Fitting a nanobody to a biotin attachment protein

The target, a biotin attachment protein from Alphaproteobacteria, offers a surface where nonpolar valine, leucine and proline lie among acidic side chains. A binder has to cover the greasy patches while leaving nearby charges and backbone groups with water or a hydrogen-bonding partner. All structures and binding outcomes here are computational estimates, and none has been measured.

Target sequence: MADSVPLVVPDGLWEEDDAEAVVSAWLYEEGDCVTEGRVICELMVEKVSFDIEAPASGILKIVAKKEVSVSRGDLLAQIEA

Starting nanobody: QVQLQESGGGLVQPGGSLRLSCAASGSFFSNNVRGWYRQPPGKQREWVATITSGGKIYYADSVKGRFAISRDNAKNTVYLQMNDLKPEDTAVYYCNAQLGGSFSWGQGTQVTVSS

Modelled complex:
Amino acid sequence: MADSVPLVVPDGLWEEDDAEAVVSAWLYEEGDCVTEGRVICELMVEKVSFDIEAPASGILKIVAKKEVSVSRGDLLAQIEA
Amino acid sequence: QVQLQESGGGLVQPGGSLRLSCAASGSFFSNNVRGWYRQPPGKQREWVATITSGGKIYYADSVKGRFAISRDNAKNTVYLQMNDLKPEDTAVYYCNAQLGGSFSWGQGTQVTVSS
């Protein structure tokens, strides 16, 4: 019934091919309702912060927890619409 | 600024096929995450498919096995091949692109599946 919309680490935020980001914050908790277009996650690469918006409205299912290192294309979360 | 333009919608009978296209133009990073969404009449927009920059593909359960997302990076275009169409697939179909942490959306193309 519910579909799980993927939220992934975007490409193009930083130039270094092998650099990783750290999930510096989740602005909502596991199980919270989030709204399409609202910032729900922050990533940090070498002291630069990037805000990540929700691609859809629904229930947040966190995959990459705070302080976990992630690479481009890694799954950050799923949003159950 | 990036502009996304959907095309390929139309009227089709149940069991038929359509191929949607989403061309991107403007200043942007070309290898971004792309998605297809749809808005059925009187309902909220719902997710259909996503293709990541690394080529991993995700589908909503209701379209799995019937729809196929693909991309042509040389043309900055993503496609949605829709097979075995059903009346419940009737919707305005939107594509999007993840640009940084934000999403840009196209204007939509109407798909109508009716006998």

Residues are numbered sequentially along each chain, with no antibody numbering scheme. Every edit is in the nanobody, and each design is built on and compared with the reference, the best design so far.

In the binder's CDR2 loop, S53 rests against target D11. S53K would impair predicted recognition of the target. True? True, modelled recognition is impaired, so the serine stays. No reliable pose emerges. Lysine could in principle pair with aspartate, but its length may be hard to accommodate here.

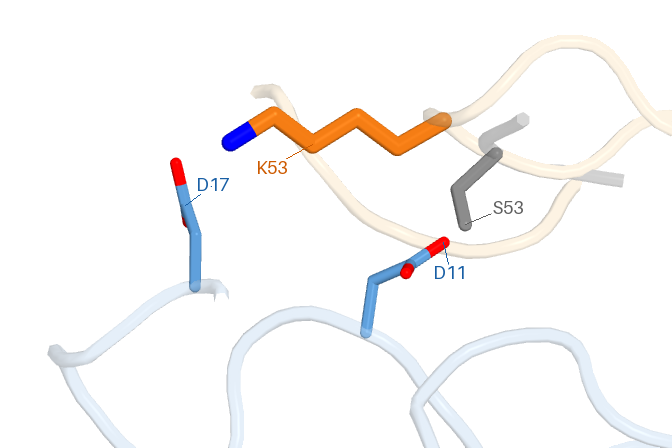
S53K near target D11 and D17, with the old side chain gray, the new one orange and target residues blue. Dashes in these pictures mark polar contacts in a single prediction; the text follows the consensus of the predictions, so the two can differ.

Binder F103, in CDR3, lies against target P55. Would F103K disrupt predicted binding? Yes, severely, and the model cannot place the binder with confidence. Aromatic rings pack well on proline, and a flexible, charged chain is probably a poor substitute.

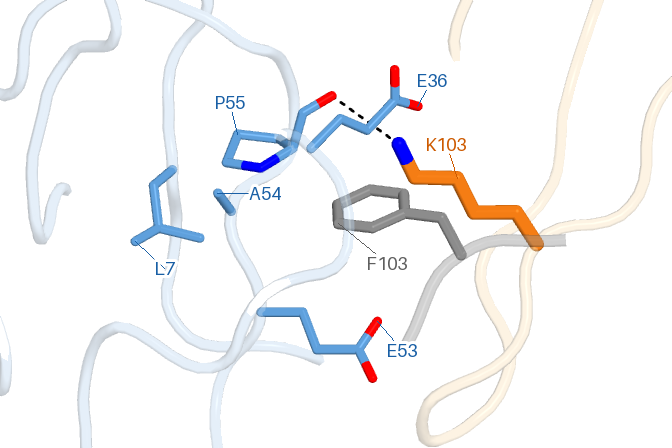
F103K with target L7, E36, E53, A54 and P55.

Binder N31, in CDR1, only grazes target D11. With N31T, does predicted binding drop? No, it holds about steady, and the reference is unchanged. Threonine brushes D11 just as lightly, so swapping these small polar residues seems to matter little.

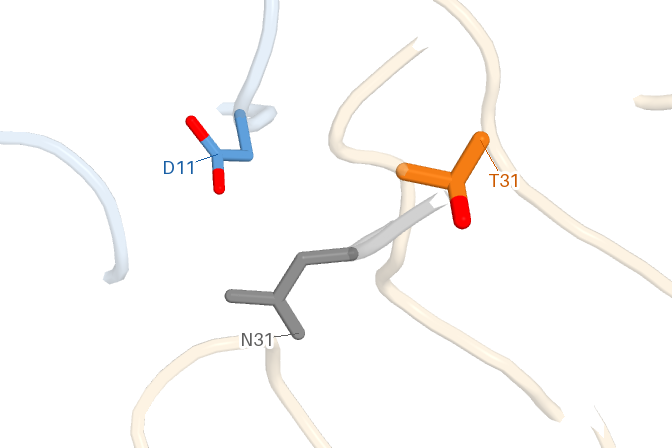
N31T beside target D11.

Binder T52 in CDR2 touches target V8, while G101 in CDR3 forms a backbone-to-backbone hydrogen bond with target E53. T52Y/G101H would impair modelled recognition. True? True, and by a wide margin. The complex has no dependable arrangement. Both edits put rings in place of small residues, so either could crowd the interface.

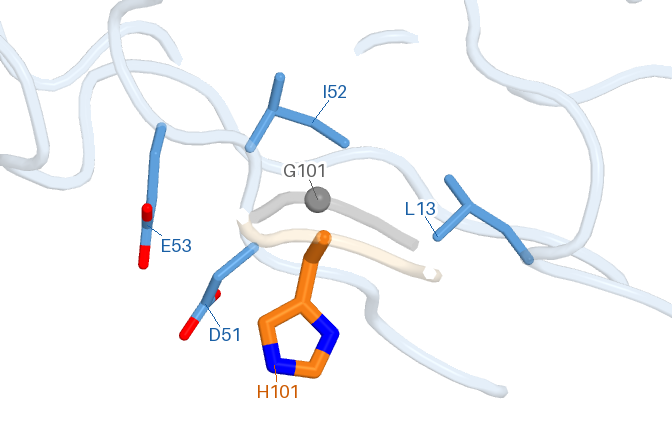
G101H with target L13, D51, I52 and E53.

Would S53R/F103Y, changing the binder's contacts with target D11 and P55 respectively, disrupt predicted binding? Yes, it is weakened, and the pose is uncertain. Arginine may share the difficulty of lysine at position 53, while tyrosine preserves the ring at 103, but this design cannot separate their effects.

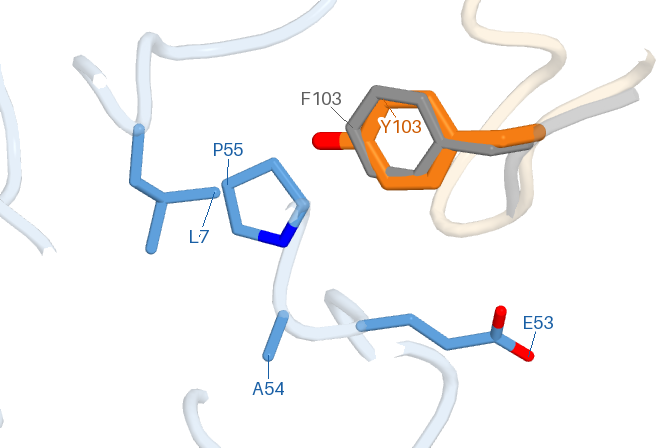
F103Y with target L7, E53, A54 and P55.

Binder Q98, in CDR3, leans on target P10, and G101 bonds to the backbone of target E53. Does predicted binding drop with Q98F/G101F? Yes, it drops, with no trustworthy pose. Losing glycine could disturb the backbone pairing, although neither edit is tested alone.

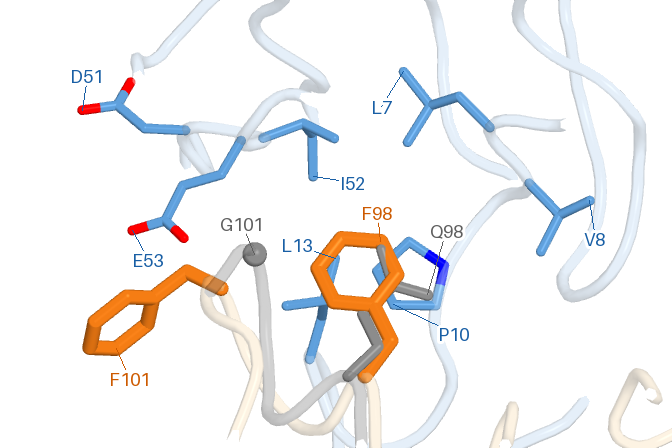
Q98F/G101F with target L7, V8, P10, L13, D51, I52 and E53.

Q98M/G101D alters the same binder contacts with target P10 and E53, and would impair predicted recognition. True? True, it is greatly impaired, and no clear binding mode appears. Aspartate would bring negative charge near target D51 and E53, a plausible penalty, though methionine's share is unknown.

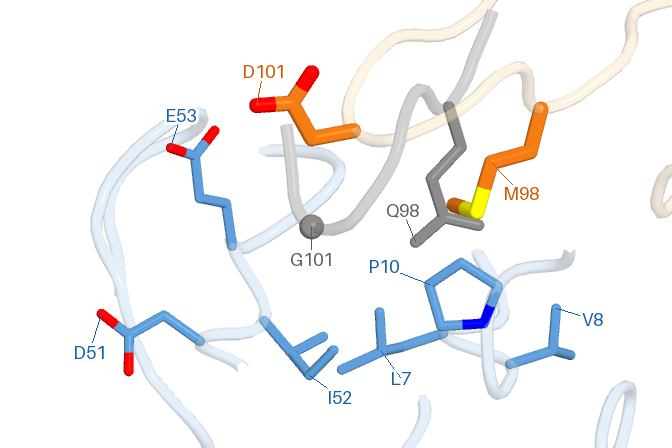
Q98M/G101D with target L7, V8, P10, D51, I52 and E53.

Binder V33, in CDR1, meets target V8. Would V33F disrupt modelled binding? Yes, badly, leaving the binder without a settled position. Two valines make a compact nonpolar contact, and a phenyl ring probably needs more room than this spot offers.

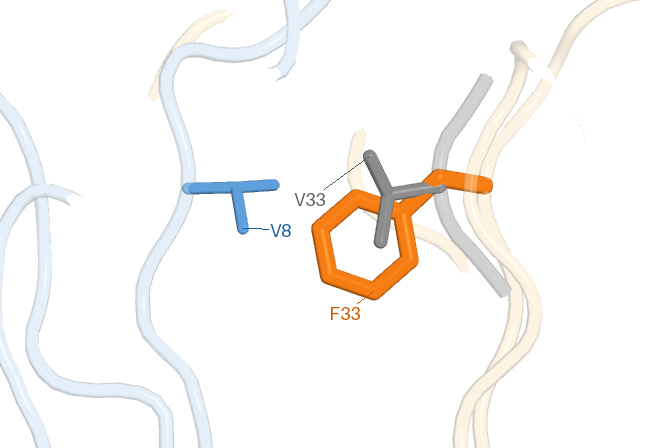
V33F beside target V8.

Binder T50 in CDR2 sits against target P6, and S102 in CDR3 hydrogen-bonds to target E53. Does predicted binding drop with T50S/S102T? Yes, sharply, and the pose becomes unreliable. Both hydroxyls survive, but one position loses a methyl group and the other gains one. Lost packing or new crowding could be responsible.

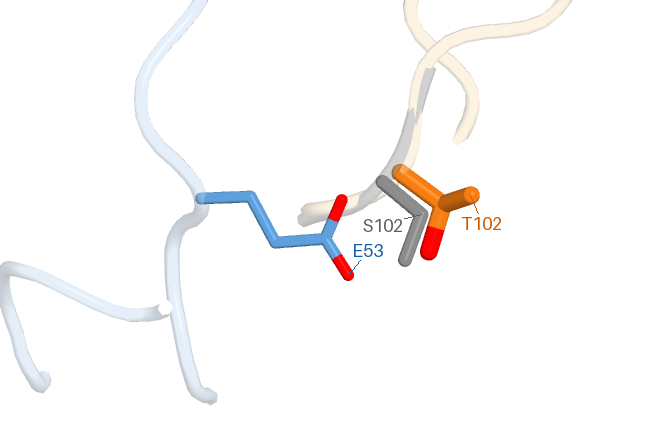
S102T beside target E53.

Binder I57, in CDR2, has no consistent contact with the target. I57T would impair predicted recognition. True? Not true, modelled recognition improves, and this design becomes the reference. Threonine makes no lasting contact either, so the contacts do not explain the gain.

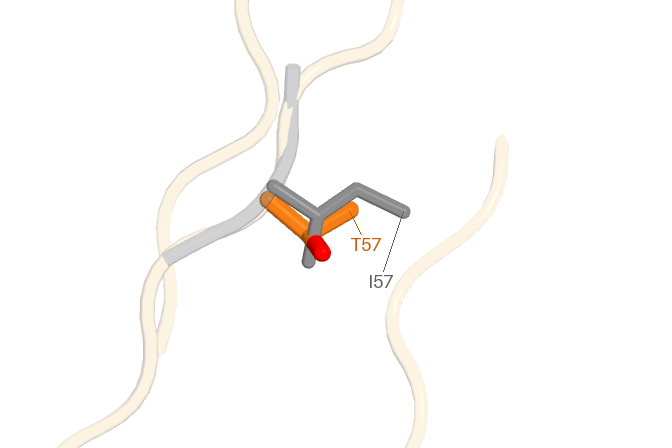
I57T, with no target residue close enough to be drawn.

Binder Y58, also in CDR2, lies against target P6. Would Y58L disrupt predicted binding? Yes, heavily, and no convincing complex forms in the model. Leucine is nonpolar but lacks a flat face, which suggests that the shape of the ring matters against this proline.

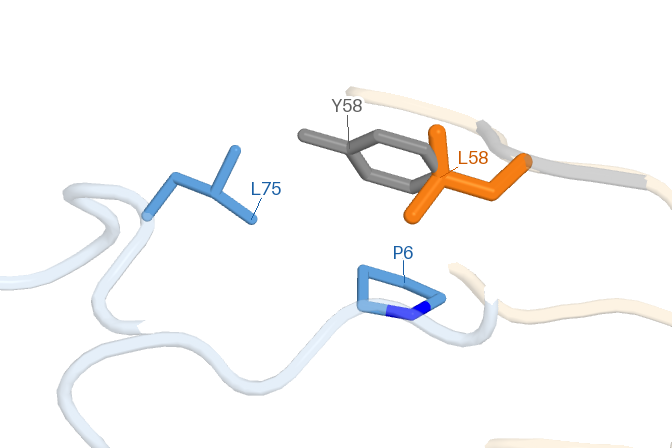
Y58L laid onto the earlier design's pose, with target P6 and L75.

Binder G101 pairs with the backbone of target E53. Does predicted binding drop with G101L alone? Yes, steeply, with no secure placement. Glycine allows close approach and unusual backbone angles, and leucine may deny the loop either one.

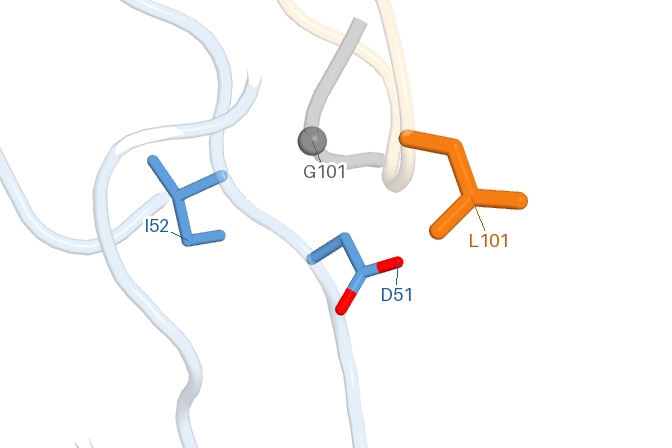
G101L with target D51 and I52.

G101H, a polar ring at that same backbone contact with target E53, would impair modelled recognition. True? True, it is strongly impaired, and the pose is again doubtful. Polar and nonpolar replacements both fare poorly, pointing to space or loop shape. This edit could account for the T52Y/G101H result without telling us how T52Y behaves.

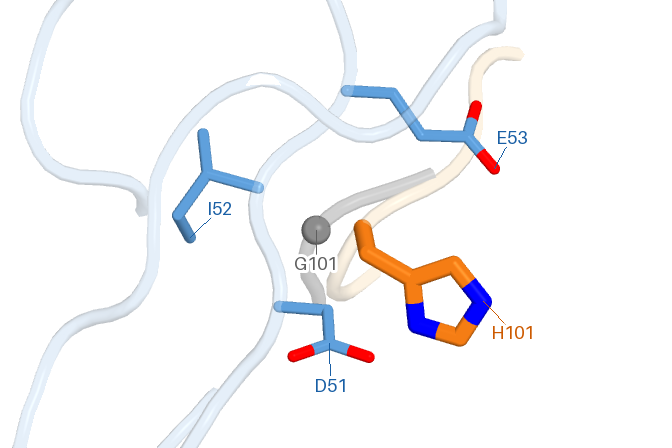
G101H with target D51, I52 and E53.

Binder T50 and T52 touch target P6 and V8 respectively. Would T50P/T52A disrupt predicted binding? Yes, markedly, and the model finds no firm fit. Proline removes a backbone hydrogen-bond donor and alanine offers less packing surface, so either may contribute.

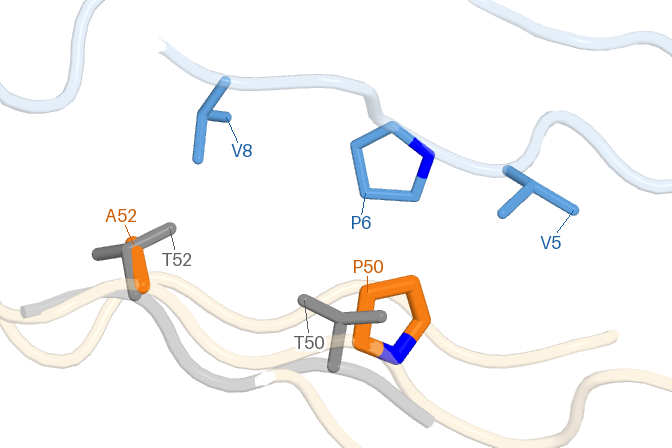
T50P/T52A laid onto the earlier design's pose, with target V5, P6 and V8.

Binder S102 hydrogen-bonds to target E53, and F103 covers target P55. Does predicted binding drop with S102H/F103S? Yes, it falls a long way, and the binder's placement is unresolved. Losing the ring at 103 echoes F103K, though histidine might also spoil the neighboring hydrogen bond.

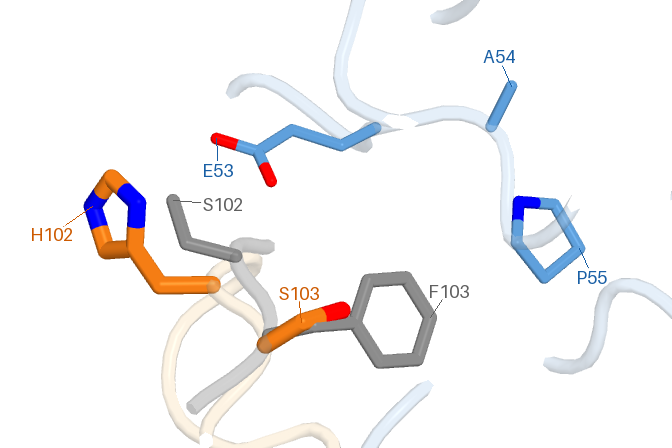
S102H/F103S with target E53, A54 and P55.

G101S adds a small side chain where the binder meets the backbone of target E53, and would impair predicted recognition. True? True, though the computed loss is smaller than with leucine or histidine. Serine touches target D51, and the backbone bond to E53 is gone. Even a small side chain seems to unsettle this pairing, so glycine stays.

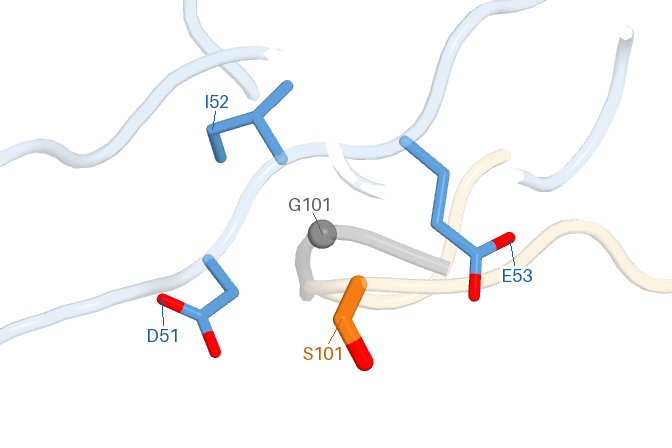
G101S with target D51, I52 and E53.

Binder Q98 contacts target P10, and F103 contacts target P55. Would Q98F/F103Y disrupt modelled binding? No, it enhances it, and both edits join I57T in the reference. F98 packs against target L7 as well as P10, while Y103 keeps P55 and adds target E53. Binder L99 now touches target D11 and G100 forms a backbone-to-backbone hydrogen bond with it, while binder S53 loses its D11 contact.

The rings probably cover more of the target and help seat CDR3, though neither can take sole credit. Each appeared earlier in a poorer design, which casts suspicion on their partners there, G101F and S53R.

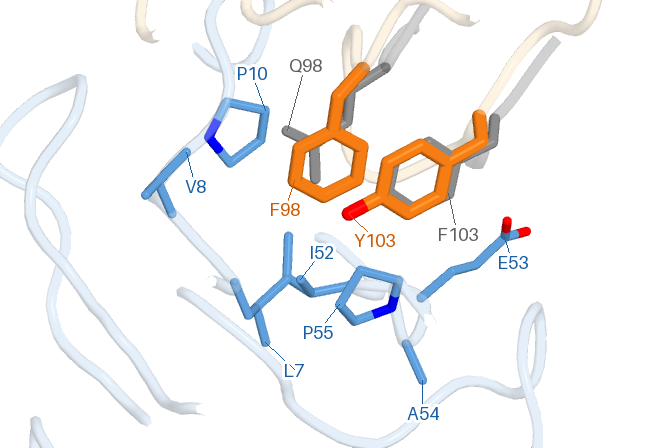
Q98F/F103Y with target L7, V8, P10, I52, E53, A54 and P55.

Binder T50 rests against target P6. Does predicted binding drop with T50D? Yes, it drops steeply, with no credible pose, so threonine stays. Aspartate is probably costly to bury against a nonpolar ring. Like serine and proline, it also lacks threonine's branched shape, which may be what fits here.

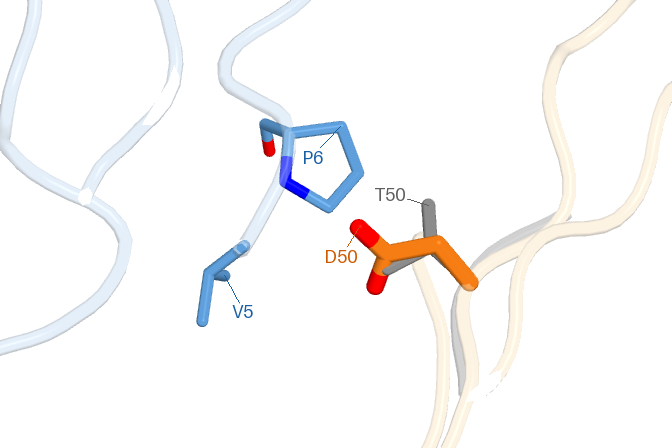
T50D laid onto the earlier design's pose, with target V5 and P6.

Binder N31 barely reaches target D11, while G100 in CDR3 bonds to that residue's backbone. N31K/G100R would impair predicted recognition. True? Not true, modelled recognition improves, and both edits are kept. K31 forms a salt bridge with target D17. R100 retains the D11 backbone bond, packs against target G12 and hydrogen-bonds to its backbone, and binder S53 now touches target R72. Long, positive side chains plausibly suit this acidic loop, but their separate contributions are unknown.

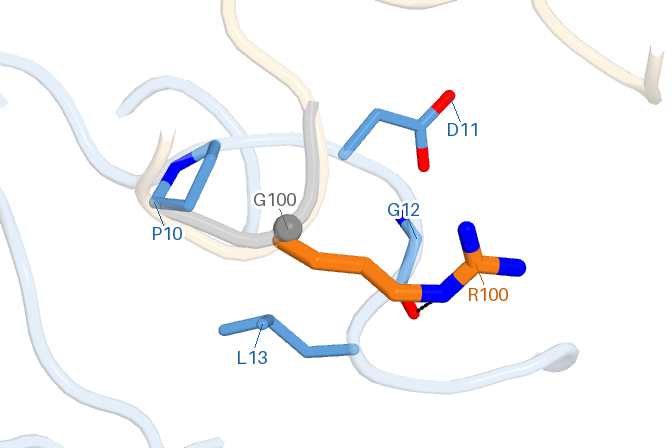
G100R with target P10, D11, G12 and L13.

The best design overall carries N31K/I57T/Q98F/G100R/F103Y. Its predicted binding is far better than that of the starting nanobody, although the modelled interface is only moderately certain.

Final nanobody: QVQLQESGGGLVQPGGSLRLSCAASGSFFSKNVRGWYRQPPGKQREWVATITSGGKTYYADSVKGRFAISRDNAKNTVYLQMNDLKPEDTAVYYCNAFLRGSYSWGQGTQVTVSS

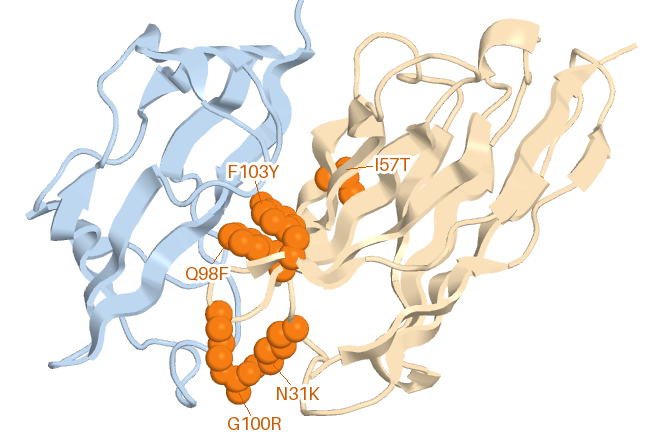
The whole final complex, with the target pale blue, the binder pale orange and the side chains that differ from the start as orange spheres.

For this target, the predictions favor a close fit along the nonpolar stretch from V5 to P10, with rings over the prolines. Binder Y58 lies on target P6, F98 on L7 and P10, and Y103 on P55 and E53. Compact side chains suit binder positions 33 and 50, with valine against target V8 and threonine against P6. Glycine at binder position 101 preserves the backbone pairing with target E53, beside a hydrogen bond from binder S102.

At the target's loop from D11 to D17, the models favor binder K31 and R100 together, and they prefer threonine at 57 for reasons the contacts leave open. The binder's framework also contributes, though it was never varied: W47 packs on target D3, V5 and P6, Y37 bonds to the backbone of target P55, and R45 forms a salt bridge with target E36.

The predictions argue against replacing binder G101, adding bulk at 33, putting an acid at 50 or giving up the rings at 58 and 103. Positive charge appears to help only where it fits, since designs with lysine or arginine at 53 fare worse despite the nearby target aspartate.